Student: Which surface does this minibinder cover on its target, an ABM domain-containing protein?
The target sequence is MTIAGVSPGSGSQARSEQSNGGLPMKHYAMSTRTISDAINTSGLLVVAQWEAKEGEADKVAAILDSFLPEAQKDPGTKLFLIGRGKDNPAQFLFYELFQDEAAFKAHAESAYFKTYIAEQALPLLAKRERTQYTLL
The starting binder is GEELMREVEEAIADLIKDVKDEEEYQAAQDEFEDFLEEARKKHGLSEETLEEFRRLFSRKLYEHAVENGYVDNIFT

Tutor: It covers a helical stretch from target A108 to P123, the strand carrying R128 and R130, and nearby K59. Every structure and binding effect here is computed, not measured.

Student: The first trial is R59K, in binder helix 3. What happens?

Tutor: Computed binding is essentially unchanged. Lysine still rests against target E119 but lacks arginine's salt bridge, so that bridge seems dispensable. The start remains the running best.

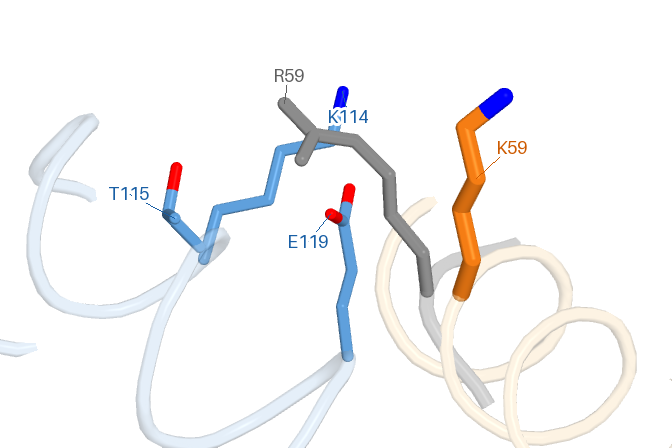
R59K near target K114 and E119, with the old side chain gray, the new one orange and target residues blue. Throughout, dashed lines are the polar contacts of just the one model drawn; the text goes by what most predictions agree on, which may be fewer bonds.

Student: What about R55M, in the same helix?

Tutor: Predicted binding again holds level, and the mutation is not kept. Arginine only grazes target E119 and Q120, and methionine does likewise, also brushing P123.

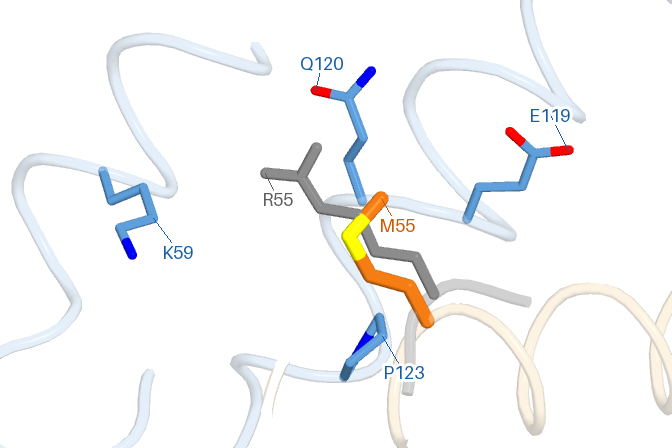
R55M near target E119, Q120 and P123.

Student: And Y62S with I74N?

Tutor: Computed binding goes down sharply, with no reliable placement of the binder. Binder Y62 had hydrogen-bonded to the target's A108 backbone and lain against F113, K114 and A118, while I74 in helix 4 made a backbone hydrogen bond to target R128. Both replacements shed hydrophobic surface, but their effects cannot be separated.

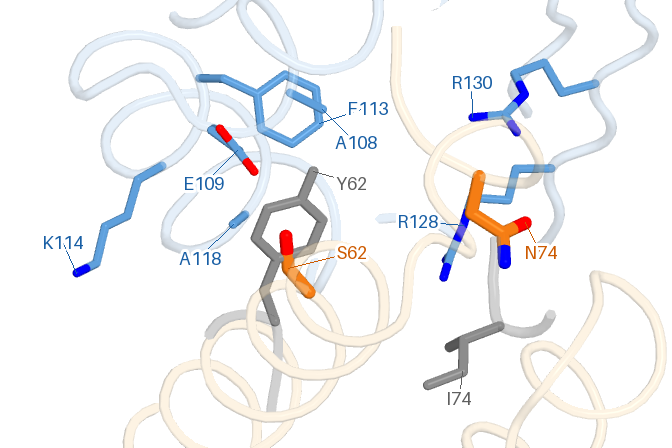
Y62S and I74N near target F113, A118 and R128.

Student: What does S58G do in helix 3?

Tutor: It makes a far better predicted binder and becomes the running best. Serine hydrogen-bonded to the target's A118 backbone and touched P123, whereas glycine hardly meets the target. Elsewhere, binder Q29 now reaches target P123, R59 reaches K114, and Y62 bonds to the E109 backbone. Removing the side chain may let the helix settle more snugly.

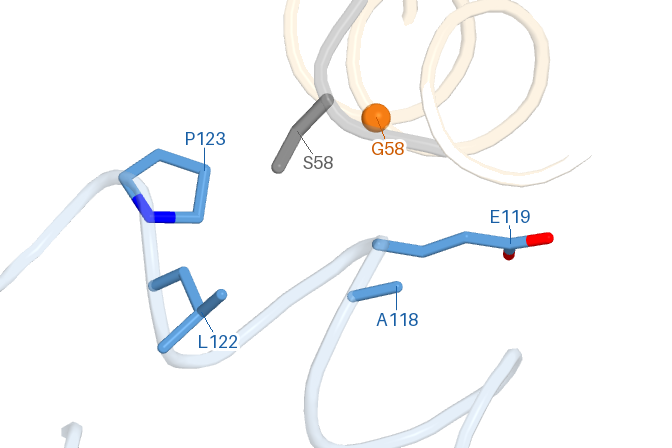
S58G near target A118, E119 and P123.

Student: Building on that, how do E51H and G58P fare together?

Tutor: Computed binding goes down steeply. Histidine forfeits binder E51's salt bridge to target K59. Proline touches target P123, but binder Q29, R55 and R59 each lose a contact. Proline may distort helix 3, though either mutation could be responsible.

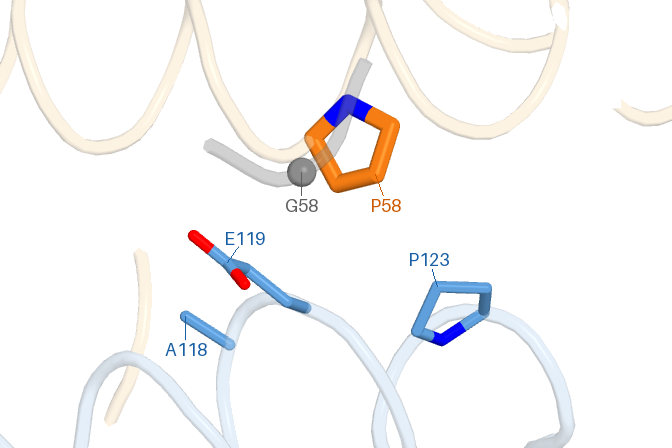
G58P near target A118, E119 and P123.

Student: What about R59Y?

Tutor: This is a much poorer predicted binder. Tyrosine keeps arginine's contacts with target K114 and E119, minus the salt bridge. Since lysine was tolerated without that bridge, the position probably favors positive charge or flexibility.

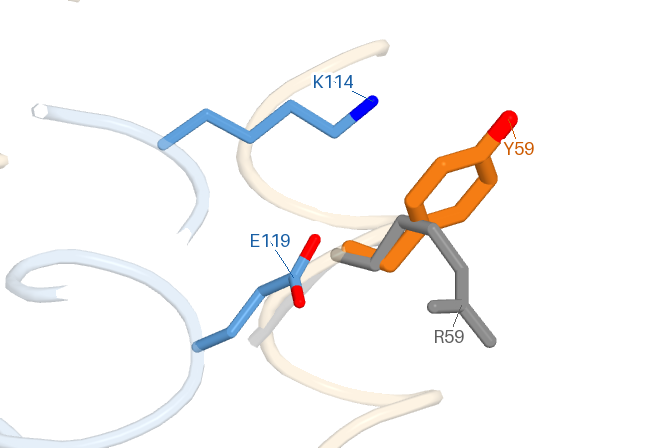
R59Y near target K114 and E119.

Student: And Y62K?

Tutor: Computed binding goes down drastically, and no dependable pose emerges. The tyrosine ring lay among target E109, F113, K114 and A118. Lysine presumably fills that space poorly and brings positive charge beside K114.

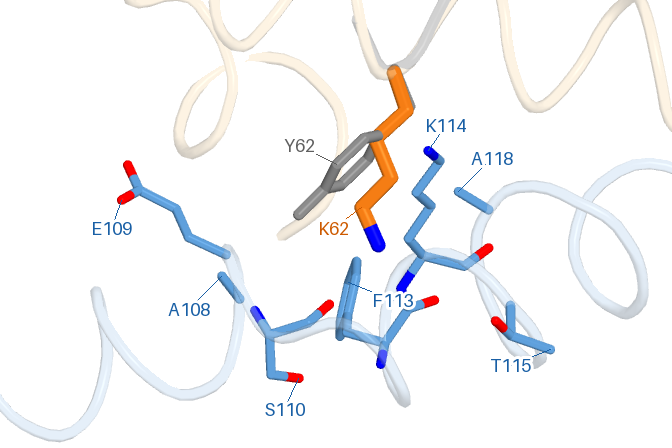
Y62K, laid onto the earlier design's pose, near target F113, K114 and A118.

Student: What comes of E51Y with E63R, both in helix 3?

Tutor: The pair gives a poorer predicted binder. Tyrosine trades the salt bridge to target K59 for packing against K59 and L124 and a hydrogen bond to the Q120 backbone. Arginine loses binder E63's bridge to target K114 and finds no stable partner. The new contacts apparently cannot offset the losses.

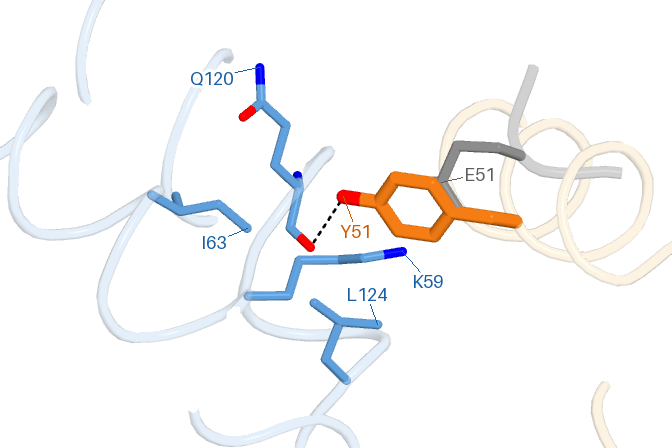
E51Y near target K59, Q120 and L124.

Student: How about E22S, in binder helix 2?

Tutor: Computed binding goes down. Glutamate lay along target R128 and formed a salt bridge with it. Serine offers only a hydrogen bond, probably a weaker substitute.

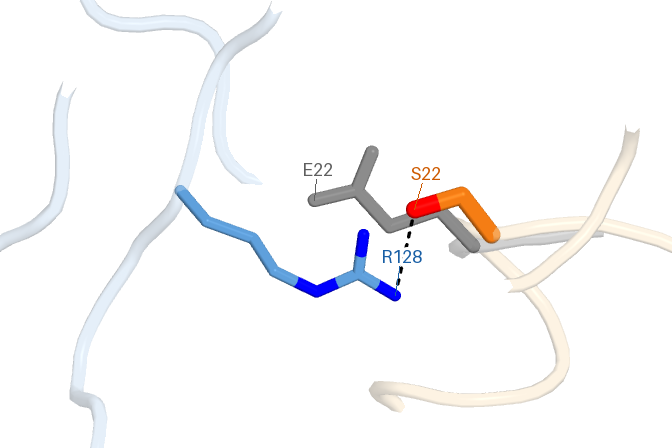
E22S near target R128.

Student: And F75L, in helix 4?

Tutor: Computed binding goes up, making this the running best. Phenylalanine touched target F113, A118 and L122, while leucine keeps only F113. Binder T76 also reaches F113, and Y62 shifts its backbone hydrogen bond from target A108 to S110. The smaller hydrophobe may fit more easily, but the contacts alone do not explain the gain.

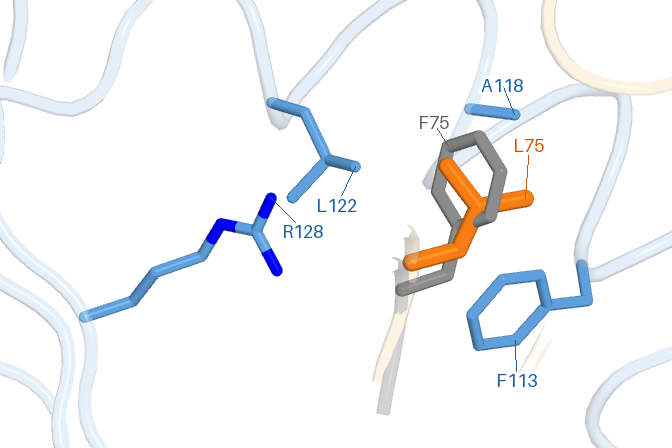
F75L near target F113, A118 and L122.

Student: What happens with R55H and Y62M?

Tutor: The result is a far poorer predicted binder, with no trustworthy pose. Binder R55 had been lying against target E119 and Q120 and hydrogen-bonding to Q120, while Y62 bonded to the E109 and S110 backbone. Losing the ring is a plausible cause, given Y62K, but histidine may contribute.

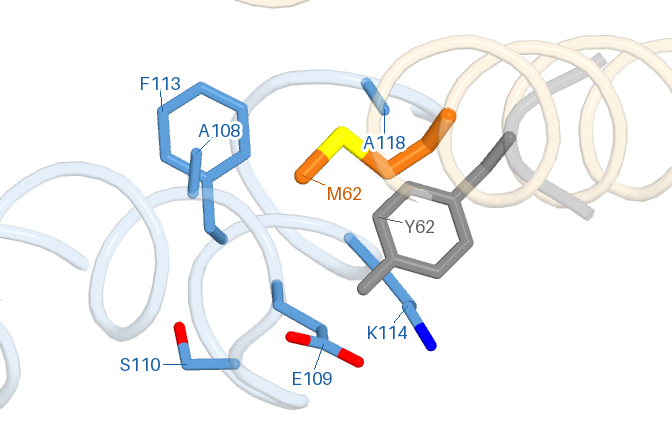
Y62M near target E109, S110 and K114.

Student: What about D72P, in helix 4?

Tutor: Computed binding goes down a long way. Aspartate's salt bridge to target R130 gives way to a backbone hydrogen bond, and the binder shifts. Its E22 no longer lies against target R128, nor its Q29 against P123.

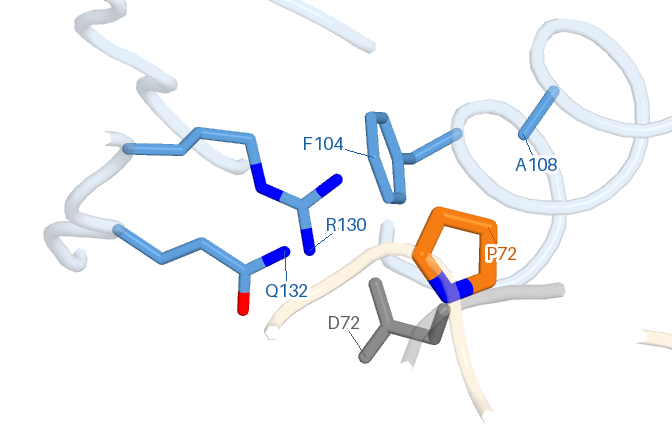
D72P near target F104, R130 and Q132.

Student: And D72N?

Tutor: Predicted binding stays about level, so the running best stands. Asparagine also swaps the salt bridge for a backbone hydrogen bond to target R130. That suggests proline's problem is its rigid backbone rather than the missing charge.

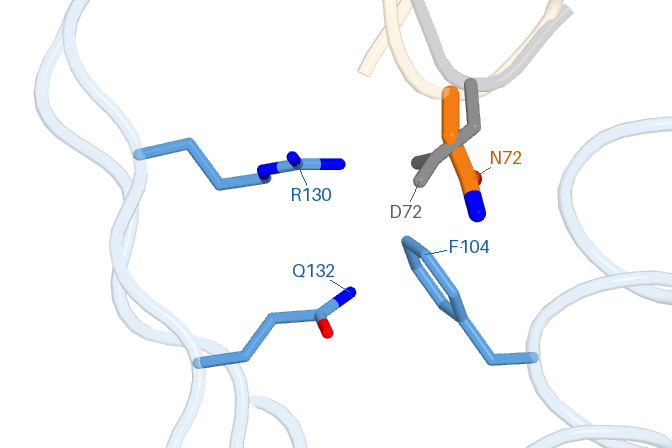
D72N near target R130 and Q132.

Student: How does Y25L fare in helix 2?

Tutor: It is a poorer predicted binder. Tyrosine only skimmed target L122, P123 and R128, and leucine actually packs against L122. However, binder Q29 moves from target P123 to L122, R55 stops packing against Q120, and D72 loses its bridge to R130. The ring may help position the binder.

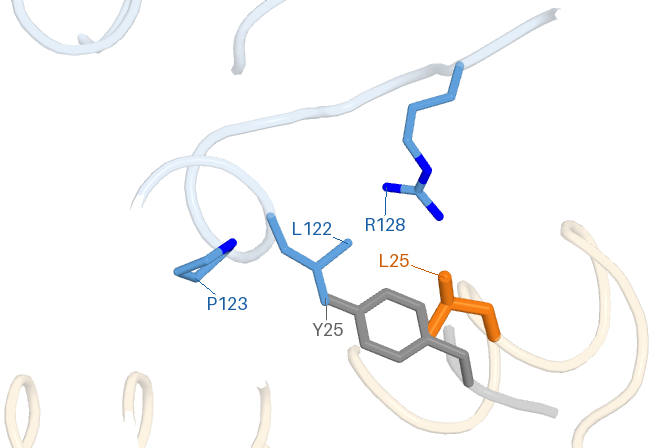
Y25L near target L122, P123 and R128.

Student: What about E51K?

Tutor: Computed binding goes down. The salt bridge to target K59 disappears, lysine finds no lasting contact, and binder D72's bridge to target R130 goes too. An acid seems to suit this spot facing a lysine, consistent with the histidine and tyrosine trials.

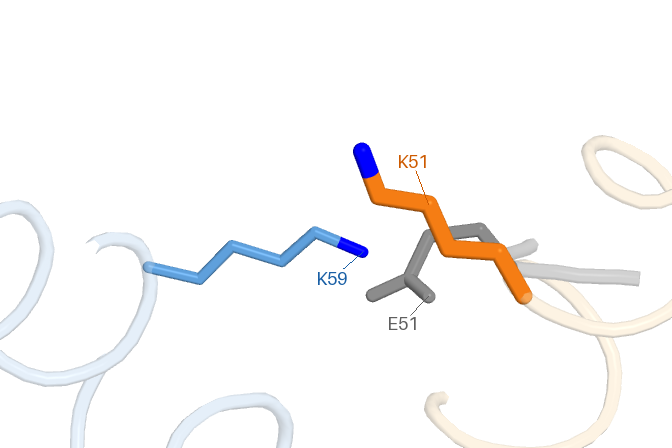
E51K near target K59.

Student: And E22K with Y62W?

Tutor: Together they make a better predicted binder, the new running best. Lysine still lies along target R128, but now bonds to its backbone and forms a salt bridge with E129 instead. Tryptophan bonds to the target's A108 backbone in place of E109 and S110, keeps K114 and A118, and adds F113. Binder L75 also gains target F104 and R130. Neither mutation can be credited alone.

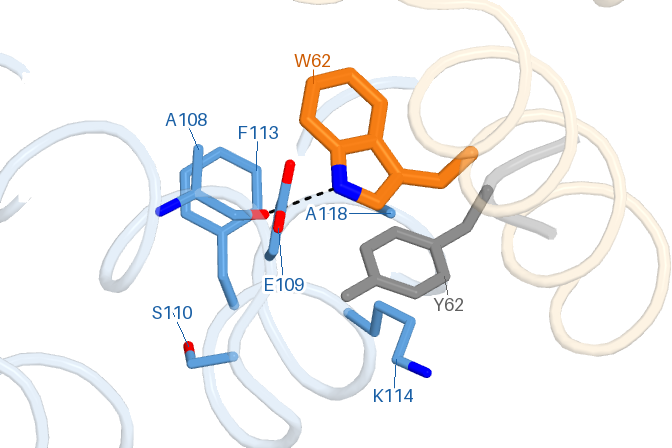
Y62W near target A108, F113, K114 and A118.

Student: What does E63L do?

Tutor: Computed binding goes down heavily. Leucine still touches target K114 but cannot form glutamate's salt bridge, and binder R55 loses its hydrogen bond to target Q120. Charge pairing seems to matter here beyond simple contact.

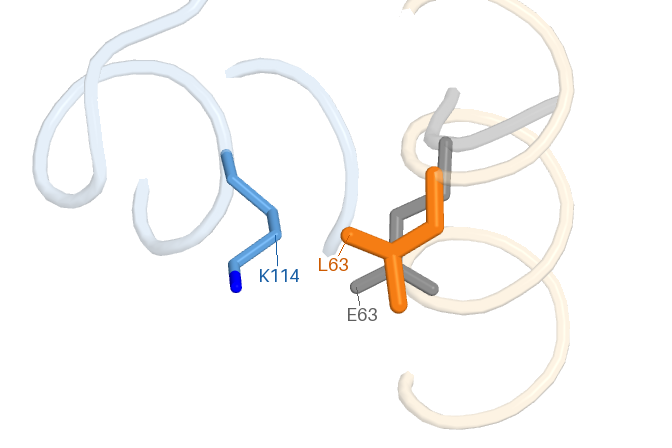
E63L near target K114.

Student: And K22S?

Tutor: That yields a much poorer predicted binder. Serine scarcely reaches target R128, losing lysine's packing, backbone hydrogen bond and bridge to E129. Serine falls short of both glutamate and lysine, so a long, charged side chain appears to be favored.

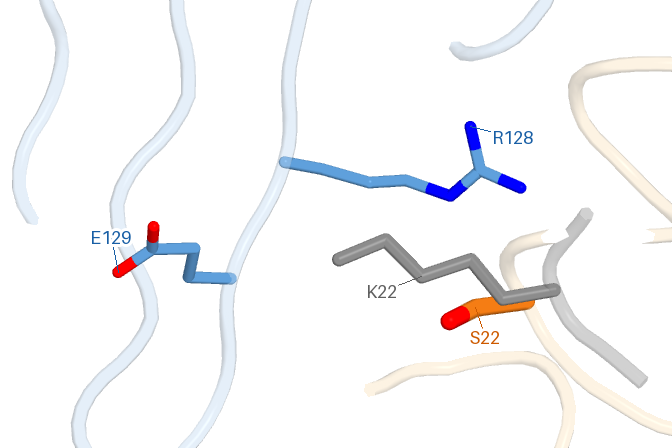
K22S near target R128 and E129.

Student: Which design is best overall?

Tutor: The one carrying S58G, F75L, E22K and Y62W, a far better predicted binder than the start, with a confidently modelled interface.
Its sequence is GEELMREVEEAIADLIKDVKDKEEYQAAQDEFEDFLEEARKKHGLSEETLEEFRRLFGRKLWEHAVENGYVDNILT

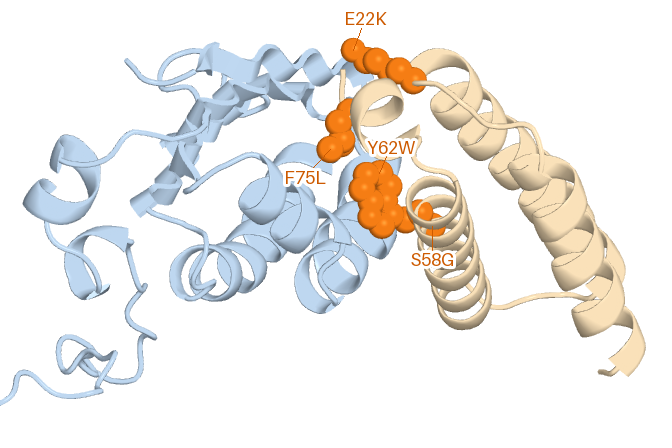
The whole final complex, with the target pale blue, the binder pale orange and side chains that differ from the start as orange spheres.

Student: So what does this target want from a binder?

Tutor: The predictions favor an aromatic ring at binder position 62, against target F113, K114 and A118, with glycine at 58 and leucine at 75. They favor glutamates at binder 51 and 63, facing target K59 and K114, and arginine or lysine at 59, beside target E119. Binder 22 does best with a long, charged side chain reaching target R128 or E129, and 25 with tyrosine rather than leucine. Binder 72 accepts aspartate or asparagine by target R130.

They argue against removing the ring at binder 62, shortening 22 to serine, replacing either glutamate, placing tyrosine at 59, or introducing proline at 72 and probably at 58.